# Substitutions in a nanobody against YbeY

The target is the bacterial endoribonuclease YbeY.

Target sequence: MEVTVQDRQKRQRISPRDVRRMAERILGALGLQDRELSVLLVDDDEIRELNRRYLGRDRPTNVIAFPMEGPHPRPLGDVVISTETAEREAEEGGISLKEEVALLLAHGILHLLGYDHERGPEEARRMEEEEERLVKVALSP

Starting nanobody, numbered sequentially along the chain: QLQLVESGGGLVQAGGSMRLSCAASRNILLKTLGWHRQAPGKQRELVAKIVGERPDYADSVKGRFTISRDNTKNTVYLQMNSLKVEDTAVYYCAAGGRLNPYPYWGQGTQVTVSS

The two are predicted to dock like this:
Amino acid sequence: MEVTVQDRQKRQRISPRDVRRMAERILGALGLQDRELSVLLVDDDEIRELNRRYLGRDRPTNVIAFPMEGPHPRPLGDVVISTETAEREAEEGGISLKEEVALLLAHGILHLLGYDHERGPEEARRMEEEEERLVKVALSP
Amino acid sequence: QLQLVESGGGLVQAGGSMRLSCAASRNILLKTLGWHRQAPGKQRELVAKIVGERPDYADSVKGRFTISRDNTKNTVYLQMNSLKVEDTAVYYCAAGGRLNPYPYWGQGTQVTVSS
């Protein structure tokens, strides 16, 4: 498996090595050892611009998943995380930034696999159960 | 599936206090938790929610009700003080993942406030 992490923000302290390790563990737990993933760590301004430019939504968000389609069987796509939004949501949720980033990684990767929590309550529950399992794996020693 | 079981309801005199509990079957650390109520002939309404450590309350209960959580016991509480007859309702525990738009619901517990 090949996970690339680009840290393009300077406001939150998070280890790109920790993020790579967590993403690698998530892919391993999903049986995706032969796949590739790109993770981008950005601020709110950059994720707002990506959201506007590619999804037509002029607002910041916590995570965006850009799936790779067509004749690219190895790359899953990109997971883009705003560390600014993640920090605020981690504080609101009473968890660490690392725990929040693990959740957002799991959420983004599941979206790349075609999970969609907006498709109804049964699919949303299955996605959430998978997120909980994957977060536990990502954060294990 | 996440199961939610409410307890602690019953009959109480106006001006009294009551504490509701909601036991969850799985870890609640990453969940938004809340209490809703439904009085006879009325629609279900949000009473209190807690996201992490931050509570939020309906105007009708501010200063009288307190929501809290114990993540080690997978339990959420509603302390209800200075109870009024209009607080009479079935109270429902709700839980939602922060990224899941569909909450889980308990079966409800009856609270009856007598004058």

All structures and effects here are computed rather than measured, with each outcome drawn from a comparison of predicted interfaces.

## 1. Leu99 to Gln

Changing the nanobody's Leu99 to Gln, in CDR3, reduces predicted binding relative to the starting design, our initial reference. Leucine rests against the target's helical residues Leu103 and His107, whereas glutamine cannot be placed reliably. A polar amide probably suits this patch poorly, and Leu99 stays.

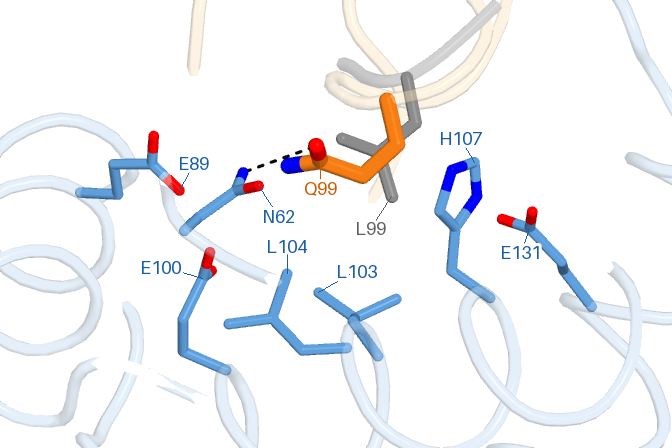
Leu99 to Gln near target Leu103, Leu104 and His107, with the old side chain gray, the new one orange and target residues blue. Dashes in these pictures mark polar contacts in a single prediction; the discussion ignores those that don't recur across predictions.

## 2. Gly97 to Asn

With Gly97 to Asn, also in CDR3, predicted binding is essentially unchanged. The glycine backbone hydrogen-bonds to target Glu128; asparagine instead bonds to Glu131 and touches Leu103. Packing is added elsewhere, but the binder's Arg98 and Asn100 lose hydrogen bonds to YbeY. Gains and losses may cancel, and the reference keeps glycine.

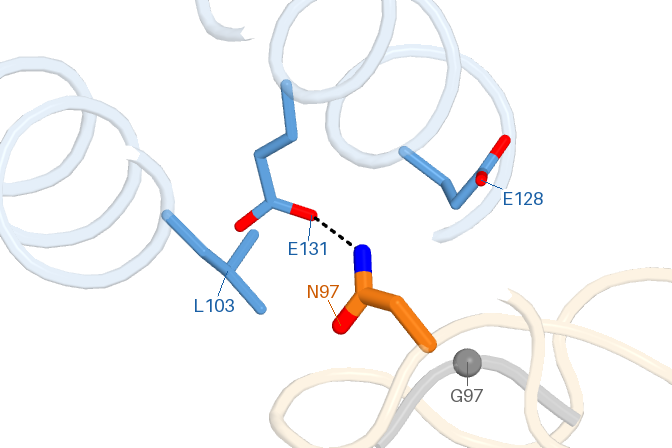
Gly97 to Asn, with target Leu103, Glu128 and Glu131.

## 3. Tyr104 to Leu

The CDR3 substitution Tyr104 to Leu comes out about level in the prediction. Tyrosine lies against target Arg125 and hydrogen-bonds to Glu128, while leucine makes no lasting contact. This suggests that the tyrosine's interactions add little net benefit. The reference remains as it was.

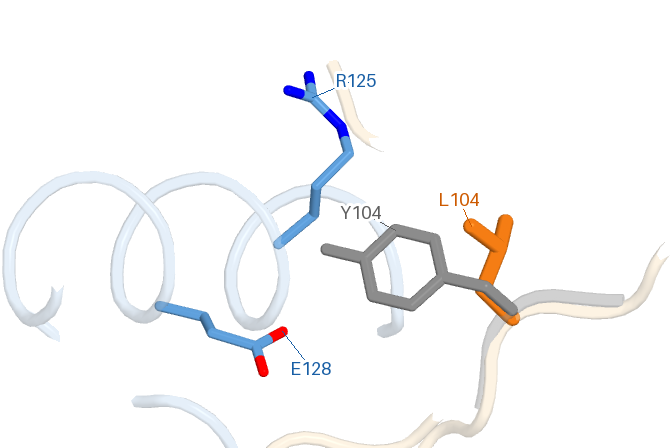
Tyr104 to Leu beside target Arg125 and Glu128.

## 4. Leu30 to Phe

In CDR1, Leu30 to Phe raises predicted affinity. Leucine touches only Ile95, in a target loop. Phenylalanine keeps that contact and extends to the helical residues Glu99 and Val135, so it plausibly buries more surface. This variant becomes the reference.

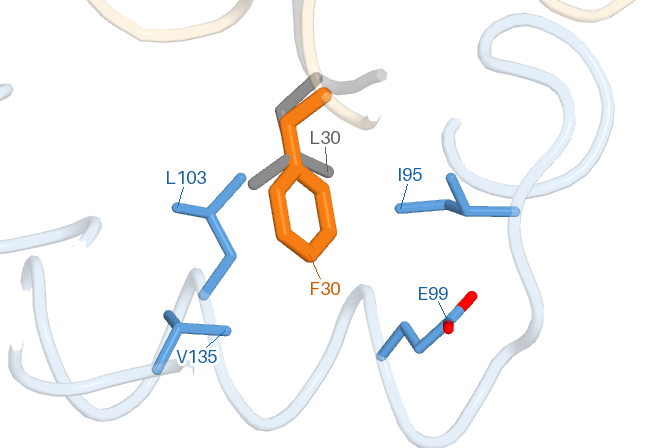
Leu30 to Phe among target Ile95, Glu99, Leu103 and Val135.

## 5. Pro101 to Ala

Changing Pro101 to Ala in CDR3 puts the design far behind in the prediction. Proline only grazes target His117, and alanine's position is uncertain. So slight a contact does not explain the loss; proline's ring may instead hold the loop in a shape that positions its neighbours. Pro101 is retained.

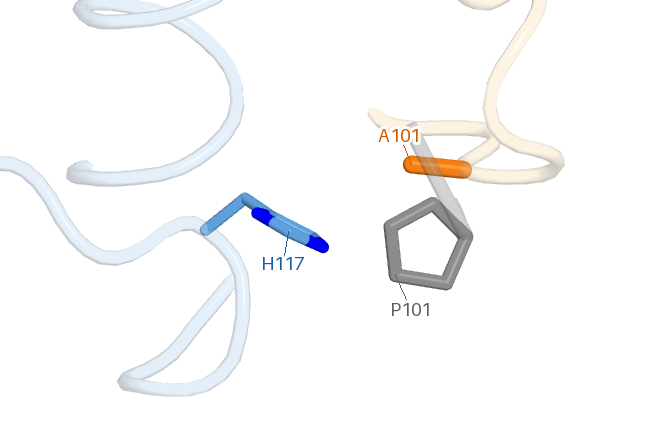
Pro101 to Ala next to target His117.

## 6. Lys31 to Glu

When CDR1 takes the substitution Lys31 to Glu, predicted affinity falls sharply. Lysine forms salt bridges with target Glu128 and Glu132, a helical turn apart, whereas glutamate has no well-defined placement. Reversing the charge likely turns attraction into repulsion. The reference keeps Lys31.

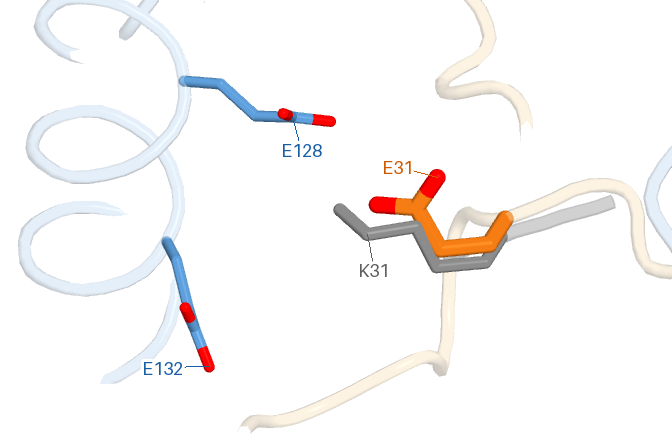
Lys31 to Glu, with target Glu128 and Glu132.

## 7. Tyr102 to Asp

Tyr102 to Asp, in CDR3, gives a much poorer predicted binder. The tyrosine covers target Gly120, Pro121 and Ala124, where a loop meets a helix. Aspartate cannot be located with confidence, and a short, charged side chain seems a poor substitute for a ring against these small, uncharged residues. Tyrosine stays.

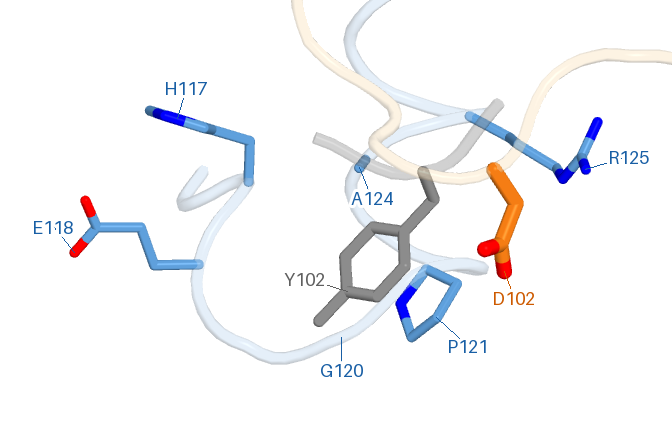
Tyr102 to Asp near target Gly120, Pro121 and Ala124.

## 8. Leu29 to Gln

The CDR1 substitution Leu29 to Gln reduces predicted binding. Leucine leans on target Ile95, but glutamine finds no consistent partner. Contacts also shift elsewhere: the binder's Gln1 loses its hydrogen bond to target Glu129, and the binder's Asn100 trades Glu128 for other interactions. Giving up Ile95 with no local replacement may account for the decline. The reference is unchanged.

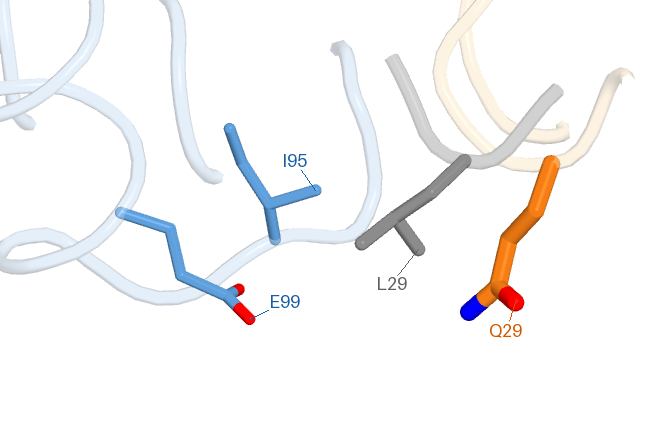
Leu29 to Gln beside target Ile95 and Glu99.

## 9. Phe30 to Met

Changing Phe30 to Met in CDR1 leaves predicted affinity about where it was. Methionine reaches target Ile95, Glu99 and Val135, just as phenylalanine does. Nonpolar reach therefore appears to matter more here than an aromatic ring. Phe30 remains in the reference.

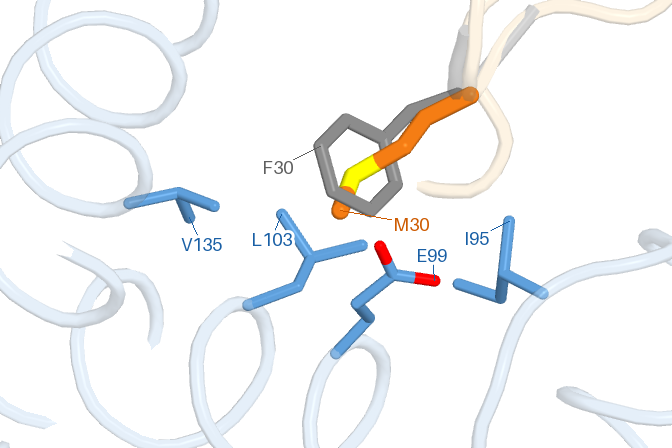
Phe30 to Met among target Ile95, Glu99, Leu103 and Val135.

## 10. Leu99 to Phe

With Leu99 to Phe in CDR3, predicted binding is greatly improved. Both side chains sit against target Leu103, Leu104 and His107, and the binder's Phe30 now also meets Leu103. The contacts alone hardly explain so large a gain, but the broader ring may fill the same site more completely. The new reference carries Phe30 and Phe99.

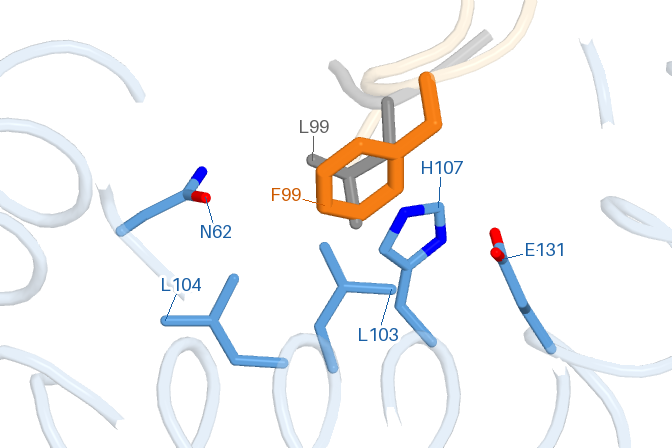
Leu99 to Phe, with target Leu103, Leu104 and His107.

## 11. Phe99 to Tyr

At the same position, Phe99 to Tyr comes out behind in the prediction. Tyrosine keeps target Leu103 and His107, adds His117 and hydrogen-bonds to Asn62, but loses Leu104. Accommodating the hydroxyl may draw the ring out of its nonpolar seat, at a cost the hydrogen bond does not repay. Phe99 is kept.

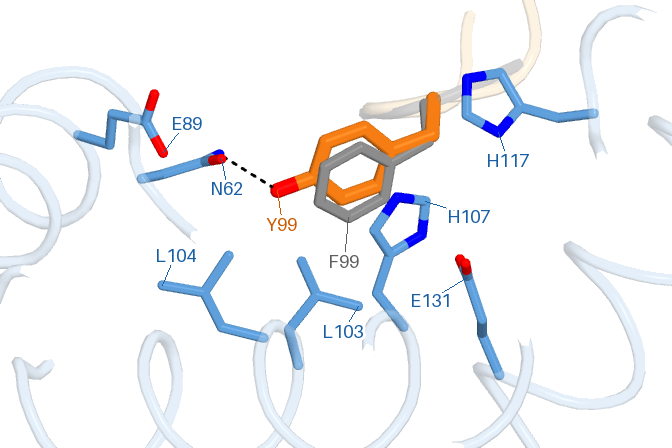
Phe99 to Tyr near target Asn62, Leu103, Leu104, His107 and His117.

## 12. Phe30 to Leu

Returning Phe30 to Leu in CDR1 lowers predicted affinity. In the reference, phenylalanine spans target Ile95, Glu99, Leu103 and Val135, while leucine reaches only Ile95. This agrees with step 4 and suggests that the extra reach still matters with Phe99 present. Phenylalanine stays.

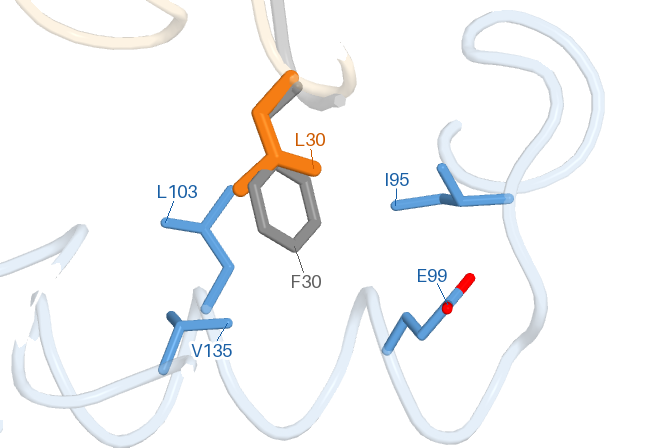
Phe30 to Leu, with target Ile95, Glu99, Leu103 and Val135.

## 13. Tyr102 to Trp

After Tyr102 to Trp in CDR3, predicted binding is strongly reduced. Tryptophan does not maintain tyrosine's contacts with target Gly120, Pro121 and Ala124. The binder's Arg98 and Phe99 also lose touch with target Leu103, and a hydrogen bond to Glu128 passes from the binder's Tyr104 to its Gly97. The bulkier ring probably fits badly and disturbs the loop. The reference retains Tyr102.

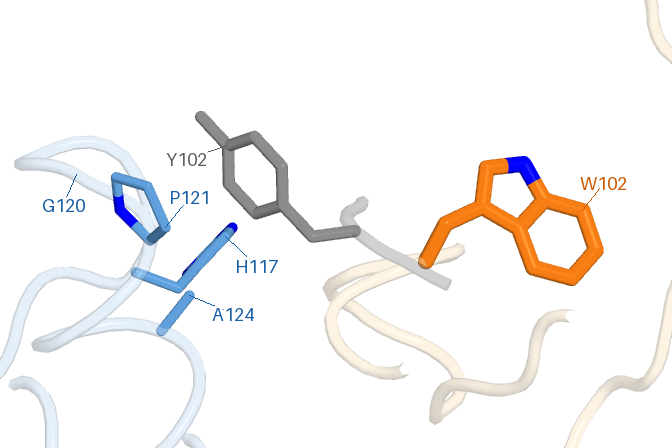
Tyr102 to Trp beside target His117, Gly120, Pro121 and Ala124.

## 14. Leu29 to Lys

Leu29 to Lys, in CDR1, yields a better predicted binder. Leucine's contact with target Ile95 gives way to a salt bridge with Glu99. Elsewhere, the binder's Pro101 settles against target His117, while its Arg98 leaves Leu103. Glutamine also gives up Ile95 in step 8, so the positive charge is the likely advantage. Lys29 joins the reference.

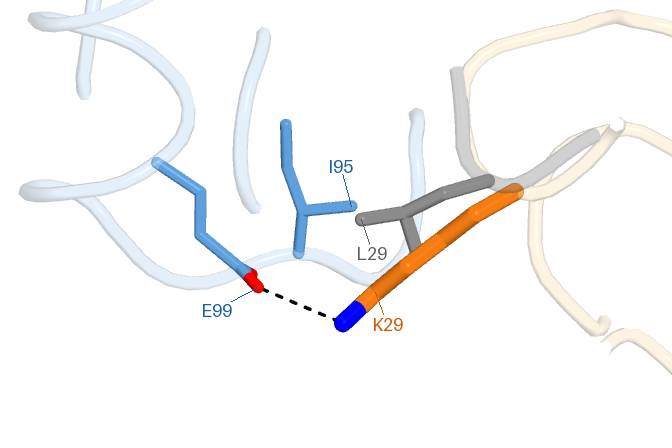
Leu29 to Lys, with target Ile95 and Glu99.

## 15. Asn100 to Arg

Changing Asn100 to Arg in CDR3 makes predicted affinity fall steeply. Asparagine fits against target Ala124 and hydrogen-bonds to Glu128. Arginine instead lies along His117 and Glu128 without forming a salt bridge, and the binder's Pro101 loses its contact with His117. The long side chain may crowd this spot despite its complementary charge. Asn100 stays.

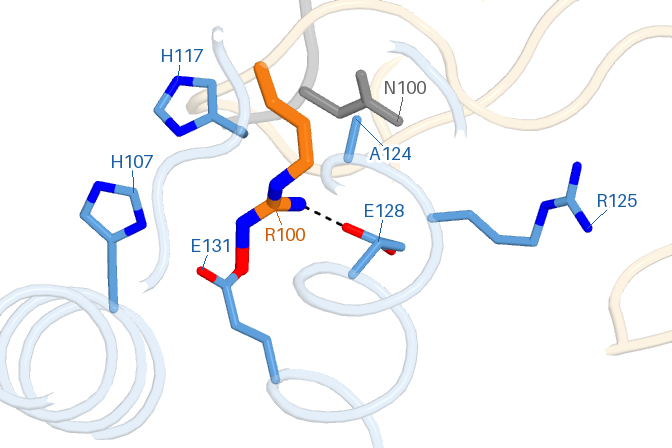
Asn100 to Arg near target His117, Ala124 and Glu128.

## The resulting design

The best design of the series combines Leu29 to Lys, Leu30 to Phe and Leu99 to Phe. It comes out far ahead of the start in the prediction, although confidence in its modelled interface is only moderate.

Final sequence: QLQLVESGGGLVQAGGSMRLSCAASRNIKFKTLGWHRQAPGKQRELVAKIVGERPDYADSVKGRFTISRDNTKNTVYLQMNSLKVEDTAVYYCAAGGRFNPYPYWGQGTQVTVSS

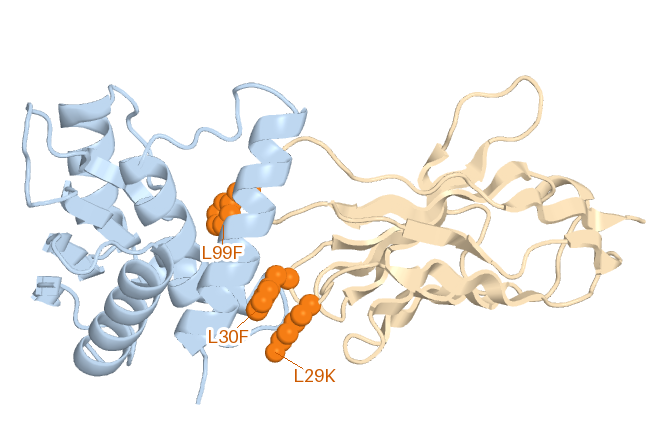
The final complex, with YbeY pale blue, the nanobody pale orange and the side chains that differ from the start as orange spheres.

## What YbeY wants from a binder

The predictions favor large nonpolar side chains around the target's Leu103. At binder position 99, phenylalanine is the best residue tried against Leu103, Leu104 and His107. At position 30, phenylalanine or methionine reaches from target Ile95 to Val135, which leucine does not.

They also favor positive charge in CDR1, where it can pair with target glutamates: Lys29 with Glu99, and Lys31 with Glu128 and Glu132. The binder's Arg26 and Arg98 form modelled salt bridges too, but their contribution is untested.

In CDR3, the predictions favor keeping compact Asn100, rigid Pro101 and aromatic Tyr102, which meet the target between His117 and Glu128. Binder positions 97 and 104 each tolerate the one substitution tried.

The changes to avoid are polar groups at binder position 99, a neutral amide at 29, negative charge at 31 or 102, loss of proline at 101, and bulkier side chains at 100 or 102.